Q: What is the target, and where does the binder sit?

A: It is the N-terminal region of a MaoC-like dehydratase domain-containing protein from Rhodobacterales. The site spans helices and neighbouring strands and loops. All structures and binding outcomes here are computed, not measured.

Q: The target sequence is: MAGRQPVPGLRYDLTATLDDRVRALCAAPARQGELAHPIHAYLGGLAAMPQPIGDFSRALGLAFDAGPVLGECRLSFPGRLRVGQAYDATVEVLDLTRKPSRRFGRADHLALAITLSDPSGPASLLHFKMITPVVDDG

The starting nanobody, numbered sequentially along its chain, is: QLQLVESGGGLVQAGGSMRLSCAASGSSNDGVIGWHRQAPGKQRELVAAIVLTYTLYDDSVKGRFTISRDNTKNTVYLQMNSLKVEDTAVYYCARGFFVLYDFETYWGQGTQVTVSS

Predicted structure:
Amino acid sequence: MAGRQPVPGLRYDLTATLDDRVRALCAAPARQGELAHPIHAYLGGLAAMPQPIGDFSRALGLAFDAGPVLGECRLSFPGRLRVGQAYDATVEVLDLTRKPSRRFGRADHLALAITLSDPSGPASLLHFKMITPVVDDG
Amino acid sequence: QLQLVESGGGLVQAGGSMRLSCAASGSSNDGVIGWHRQAPGKQRELVAAIVLTYTLYDDSVKGRFTISRDNTKNTVYLQMNSLKVEDTAVYYCARGFFVLYDFETYWGQGTQVTVSS
Repeated sequence: MAGRQPVPGLRYDLTATLDDRVRALCAAPARQGELAHPIHAYLGGLAAMPQPIGDFSRALGLAFDAGPVLGECRLSFPGRLRVGQAYDATVEVLDLTRKPSRRFGRADHLALAITLSDPSGPASLLHFKMITPVVDDG
Repeated sequence: QLQLVESGGGLVQAGGSMRLSCAASGSSNDGVIGWHRQAPGKQRELVAAIVLTYTLYDDSVKGRFTISRDNTKNTVYLQMNSLKVEDTAVYYCARGFFVLYDFETYWGQGTQVTVSS
């Protein structure tokens, strides 16, 4: 049976040094205790995909080289992201739909759910949307 | 070989407006993008940052400065309105993102903004 199953990604090692660098760029307050900046759900989710977003998109038949744009992102936290913890990523394709577009005429809409998990379960969830122009090749 | 190119700086009268641009070549637009400034004799400080669709501002510029991005041009802007003499500084564009497994940070060379009274 062919169906959508989460695809394993890479391991994301959320070190204190990494979190310090991210916080400096965002002017975030100093870390309180071990809780990492929540933006790691986005940065880590994309970094820990089984392949870079471009290669992942092309494998789905998307014309990534035609200049995709970021549509929408949402972050949610069923657990916590902590410095000193490694997380395993999983990627699920939620939607892949071709629609009319004012900018591109037609565009492919990709929606992904990227989960970072520790041994206790899911810690963060990224819903990531990307819009790719349709390149008509006949 | 990411290059960050700031533009748009110069001399402006107090109360005036100016827009800074930060164009990146050879990179994606995912990651953290920020504008920082350093006034003479002071430490560098964040002015504004944009991550995804979220924007963050230093309290001293809220309501006067707006950070934005053009999704199609790999460019981030800082619109500066109601400028004050104390906004005089060198403004730096900075970006942070992953290259494979390493989080890399890049800084531009800076552009001077001078606000005259």

What does the binder mutation V51F do in CDR2?

A: It scores far above the start and becomes the incumbent, the design that further mutations build on. The start has no reliable placement, whereas Phe51 rests against target His37, Ile39 and Tyr42. The ring probably fills space that valine cannot.

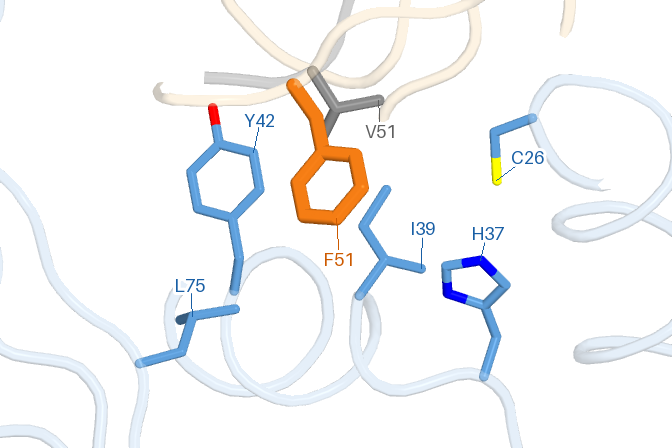
V51F beside target His37, Ile39 and Tyr42, with the old side chain gray, the new one orange and target residues blue. Dashes in these pictures mark polar contacts in a single prediction; some don't hold up in repeat predictions, and the text doesn't count them.

Q: What about G96R with T105N, in CDR3?

A: Predicted affinity is much lower, so the incumbent stays. Gly96 grazes target Leu25 and Thr105 lies against it, but the mutant has no dependable pose. Arginine may be too bulky here, though neither mutation is tested alone.

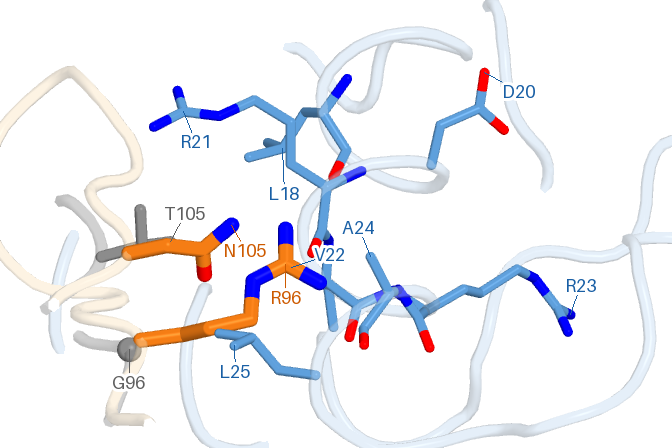
G96R and T105N laid onto the earlier pose, near target Arg21, Val22 and Leu25.

Q: And N29E in CDR1 with L56N in CDR2?

A: The pair is predicted to be beneficial, and both are kept. Leu56 leans on target Cys26, whereas the Asn56 amide hydrogen-bonds to that residue's backbone. Position 29 goes from no lasting contact to brushing target Ile53. The hydrogen bond may help, but the two effects cannot be separated.

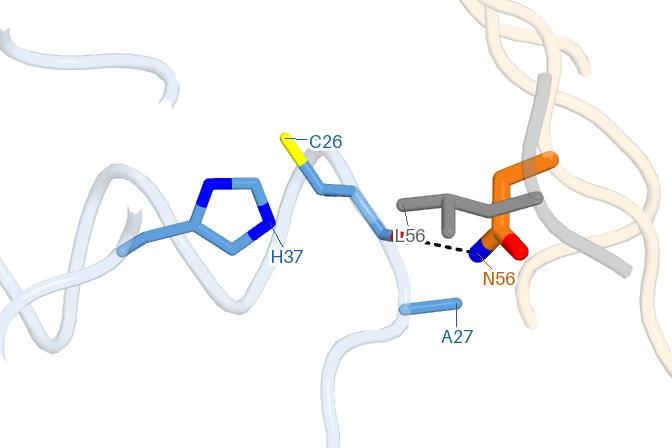
L56N beside target Cys26, Ala27 and His37.

Q: How does V32Y fare in CDR1?

A: This design is expected to be a much weaker binder and is dropped. Val32 nestles against target Leu25 and Ile39, and with tyrosine the placement becomes uncertain. That hydrophobic spot probably needs a compact side chain.

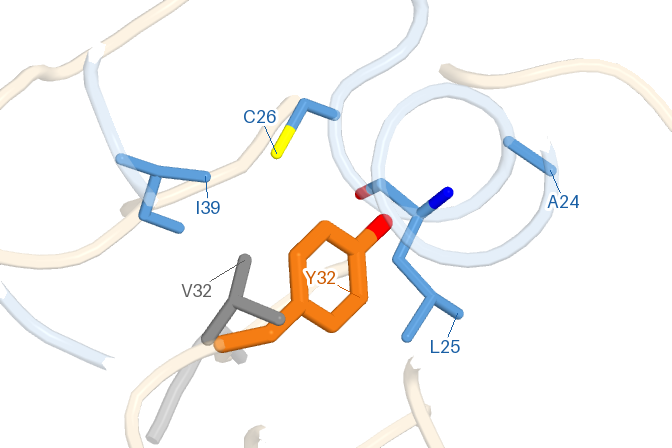
V32Y laid onto the earlier pose, near target Leu25 and Ile39.

Q: And its neighbour, I33Q?

A: Predicted affinity is higher, and Gln33 joins the incumbent. Neither residue consistently touches the target. Elsewhere, Asn56 gains a hydrogen bond to the backbone of target Ala27, while Tyr54 loses one to that of target Leu75. These contacts do not clearly explain the gain.

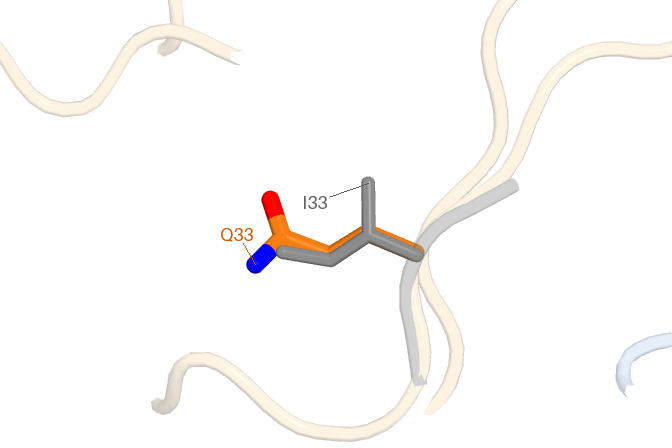
I33Q, with no target residue close enough to draw.

Q: What does F103T do in CDR3?

A: It scores far below the incumbent and is discarded. Phe103 contacts target Leu18, Arg21, Val22, Leu25 and Leu43, and its backbone hydrogen-bonds to that arginine. Threonine leaves no convincing pose, probably being too small and polar to cover this largely hydrophobic helical surface.

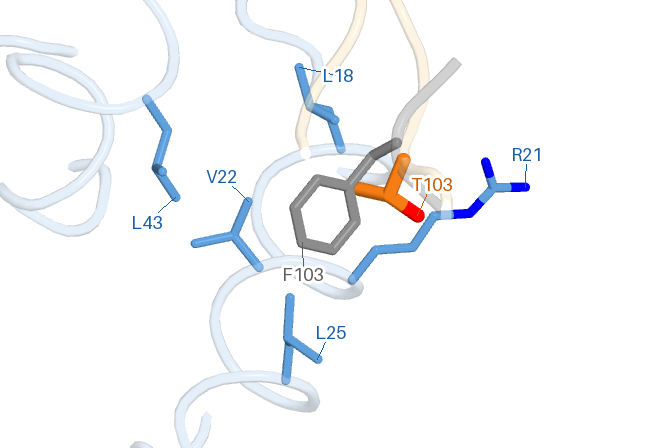
F103T among target Leu18, Arg21, Val22, Leu25 and Leu43.

Q: How about A49S with N56W, in CDR2?

A: Together they are predicted to be neutral, and neither is kept. Ser49 retains alanine's contact with target Cys26 and adds a hydrogen bond to its backbone. Trp56 rests on target Ala27 and Ala28 but lacks asparagine's hydrogen bonds. Gains and losses may cancel.

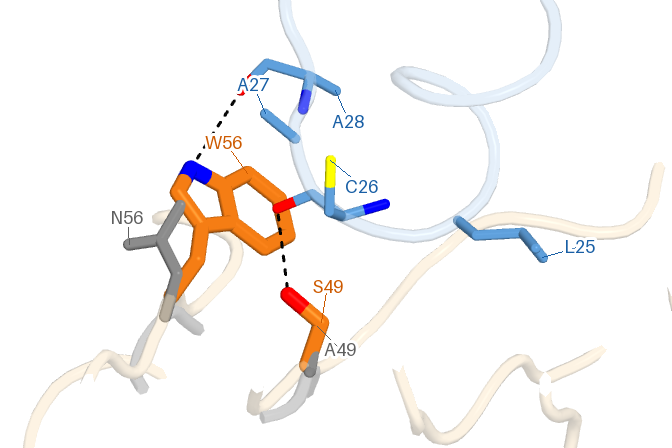
A49S and N56W beside target Cys26, Ala27 and Ala28.

Q: And A49Y?

A: It is predicted to be strongly deleterious, so Ala49 stays. Both residues touch target Cys26, but nearby contacts shift: binder Leu46 loses target Leu25, and binder Phe51 trades target His37 for Leu75. Despite some new contacts, the large ring seems to disturb the fit.

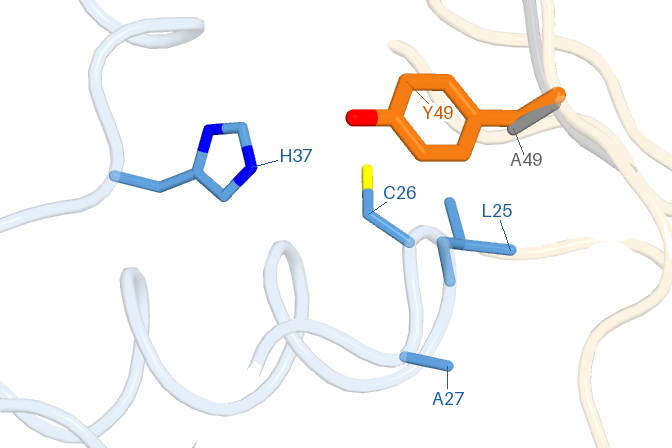
A49Y near target Leu25, Cys26 and His37.

Q: What happens with the reversal, F51V?

A: Predicted affinity is far lower, and Phe51 remains. Valine still reaches target Ile39 and Tyr42 but misses His37, and binder Gly31 loses its backbone hydrogen bond to target Tyr42. The ring appears to help seat the surrounding loops.

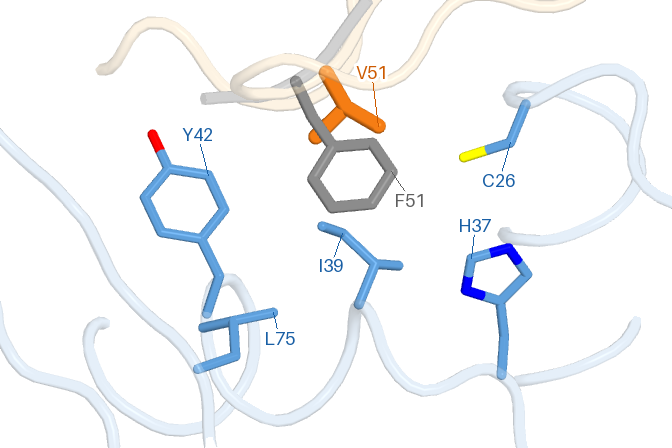
F51V beside target His37, Ile39 and Tyr42.

Q: What about Y54W in CDR2?

A: The design scores far below the incumbent and is set aside. Tryptophan keeps tyrosine's contact with target Leu75 and adds target Pro38. However, the Gly31 hydrogen bond disappears and Phe103 loses target Leu43, suggesting that the larger ring shifts the binder.

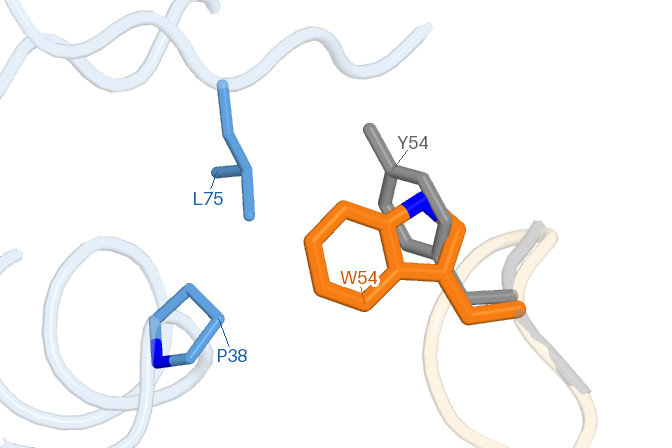
Y54W beside target Pro38 and Leu75.

Q: And Y54K?

A: A weaker binder is expected, so Tyr54 stays. Lysine makes no lasting contact, giving up target Leu75, and binder Phe51 loses target Tyr42. A flexible, charged side chain is probably a poor partner for leucine.

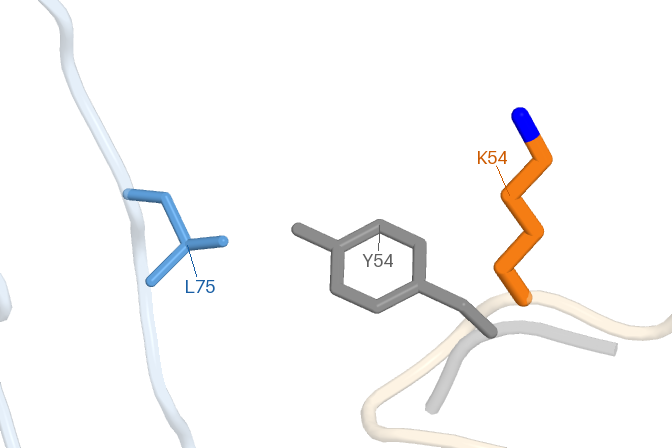
Y54K beside target Leu75.

Q: What does T105E do in CDR3?

A: It scores about level with the incumbent, which keeps Thr105. Glutamate preserves the contact with target Leu25 and adds a salt bridge to target Arg21. The cost of pulling water off those charges may offset their attraction.

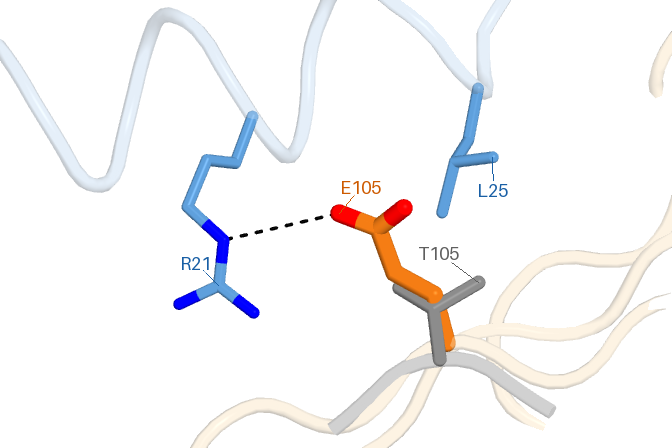
T105E beside target Arg21 and Leu25.

Q: And F98L in the same loop?

A: This mutation is predicted to be highly deleterious and is rejected. Phe98 sits against target Tyr12, Leu18, Leu43 and Ala47, while the leucine design cannot be placed reliably. Hydrophobicity alone seems insufficient without the ring's size and flat shape.

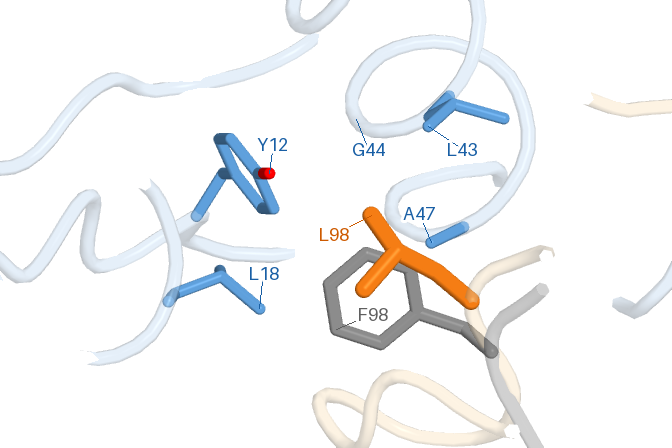
F98L among target Tyr12, Leu18, Leu43 and Ala47.

Q: How does L52M fare in CDR2?

A: Predicted affinity is lower, so Leu52 is retained. Both side chains contact target Tyr42, Cys73 and Leu75, but with methionine, binder Gly31 and Phe51 lose their interactions with that tyrosine. Branched leucine may hold its neighbours in place better.

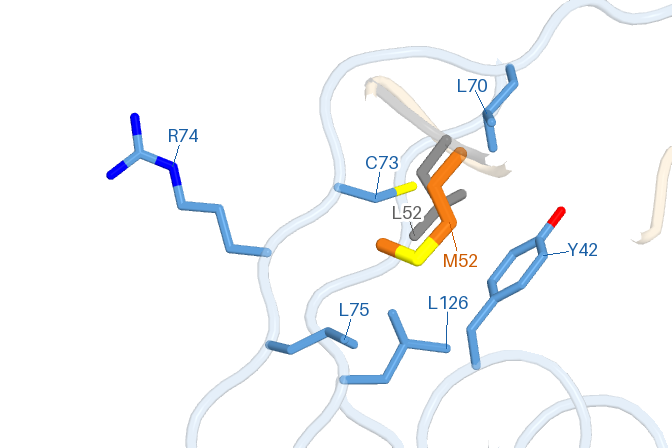
L52M near target Tyr42, Cys73 and Leu75.

Q: What about D30Y in CDR1 with F98I in CDR3?

A: The pair scores far below the incumbent and is not adopted. Asp30 touches target Leu70, whereas Tyr30 meets target Leu46, Ile53 and Phe128. Ile98 keeps phenylalanine's partners, but binder Tyr54 loses target Leu75 and binder Thr105 loses target Leu25. Removing the ring may matter, as with F98L, though either mutation could be responsible.

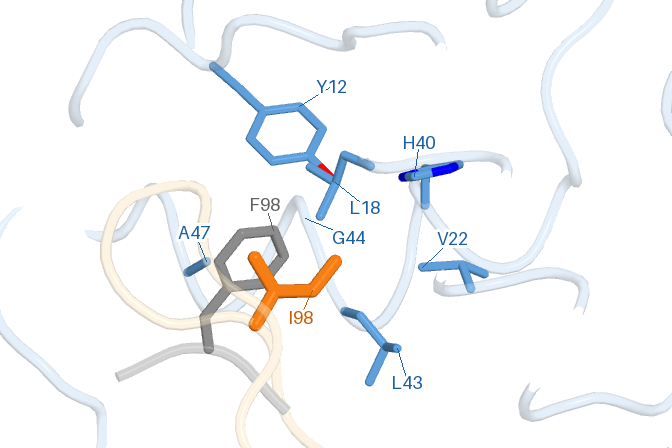
F98I among target Tyr12, Leu18, Leu43 and Ala47.

Q: Which design is best overall?

A: The one carrying N29E, I33Q, V51F and L56N, which scores far above the start and has a confidently predicted interface. Its sequence is: QLQLVESGGGLVQAGGSMRLSCAASGSSEDGVQGWHRQAPGKQRELVAAIFLTYTNYDDSVKGRFTISRDNTKNTVYLQMNSLKVEDTAVYYCARGFFVLYDFETYWGQGTQVTVSS

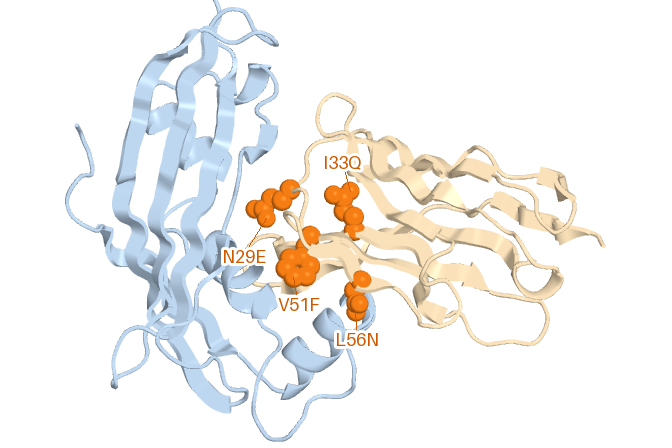
The final complex, with the target pale blue, the binder pale orange and side chains that differ from the start as orange spheres.

Q: What does this target want from a binder?

A: The predictions favor closely fitted hydrophobic side chains. In CDR3, Phe98 and Phe103 cover the patch around target Leu18 and Leu43. In CDR2, Phe51 meets target His37, Ile39 and Tyr42, while Leu52 and Tyr54 cover target Leu75. Compact residues suit binder positions 32 and 49.

Among polar residues, the predictions favor Gln33, for unclear reasons, and Glu29 together with Asn56, which hydrogen-bonds to the target backbone at Cys26 and Ala27.

They disfavor shrinking those three phenylalanines, tyrosine at binder position 32 or 49, methionine at 52, and tryptophan or lysine at 54. An added contact, even a salt bridge, does not by itself raise predicted affinity.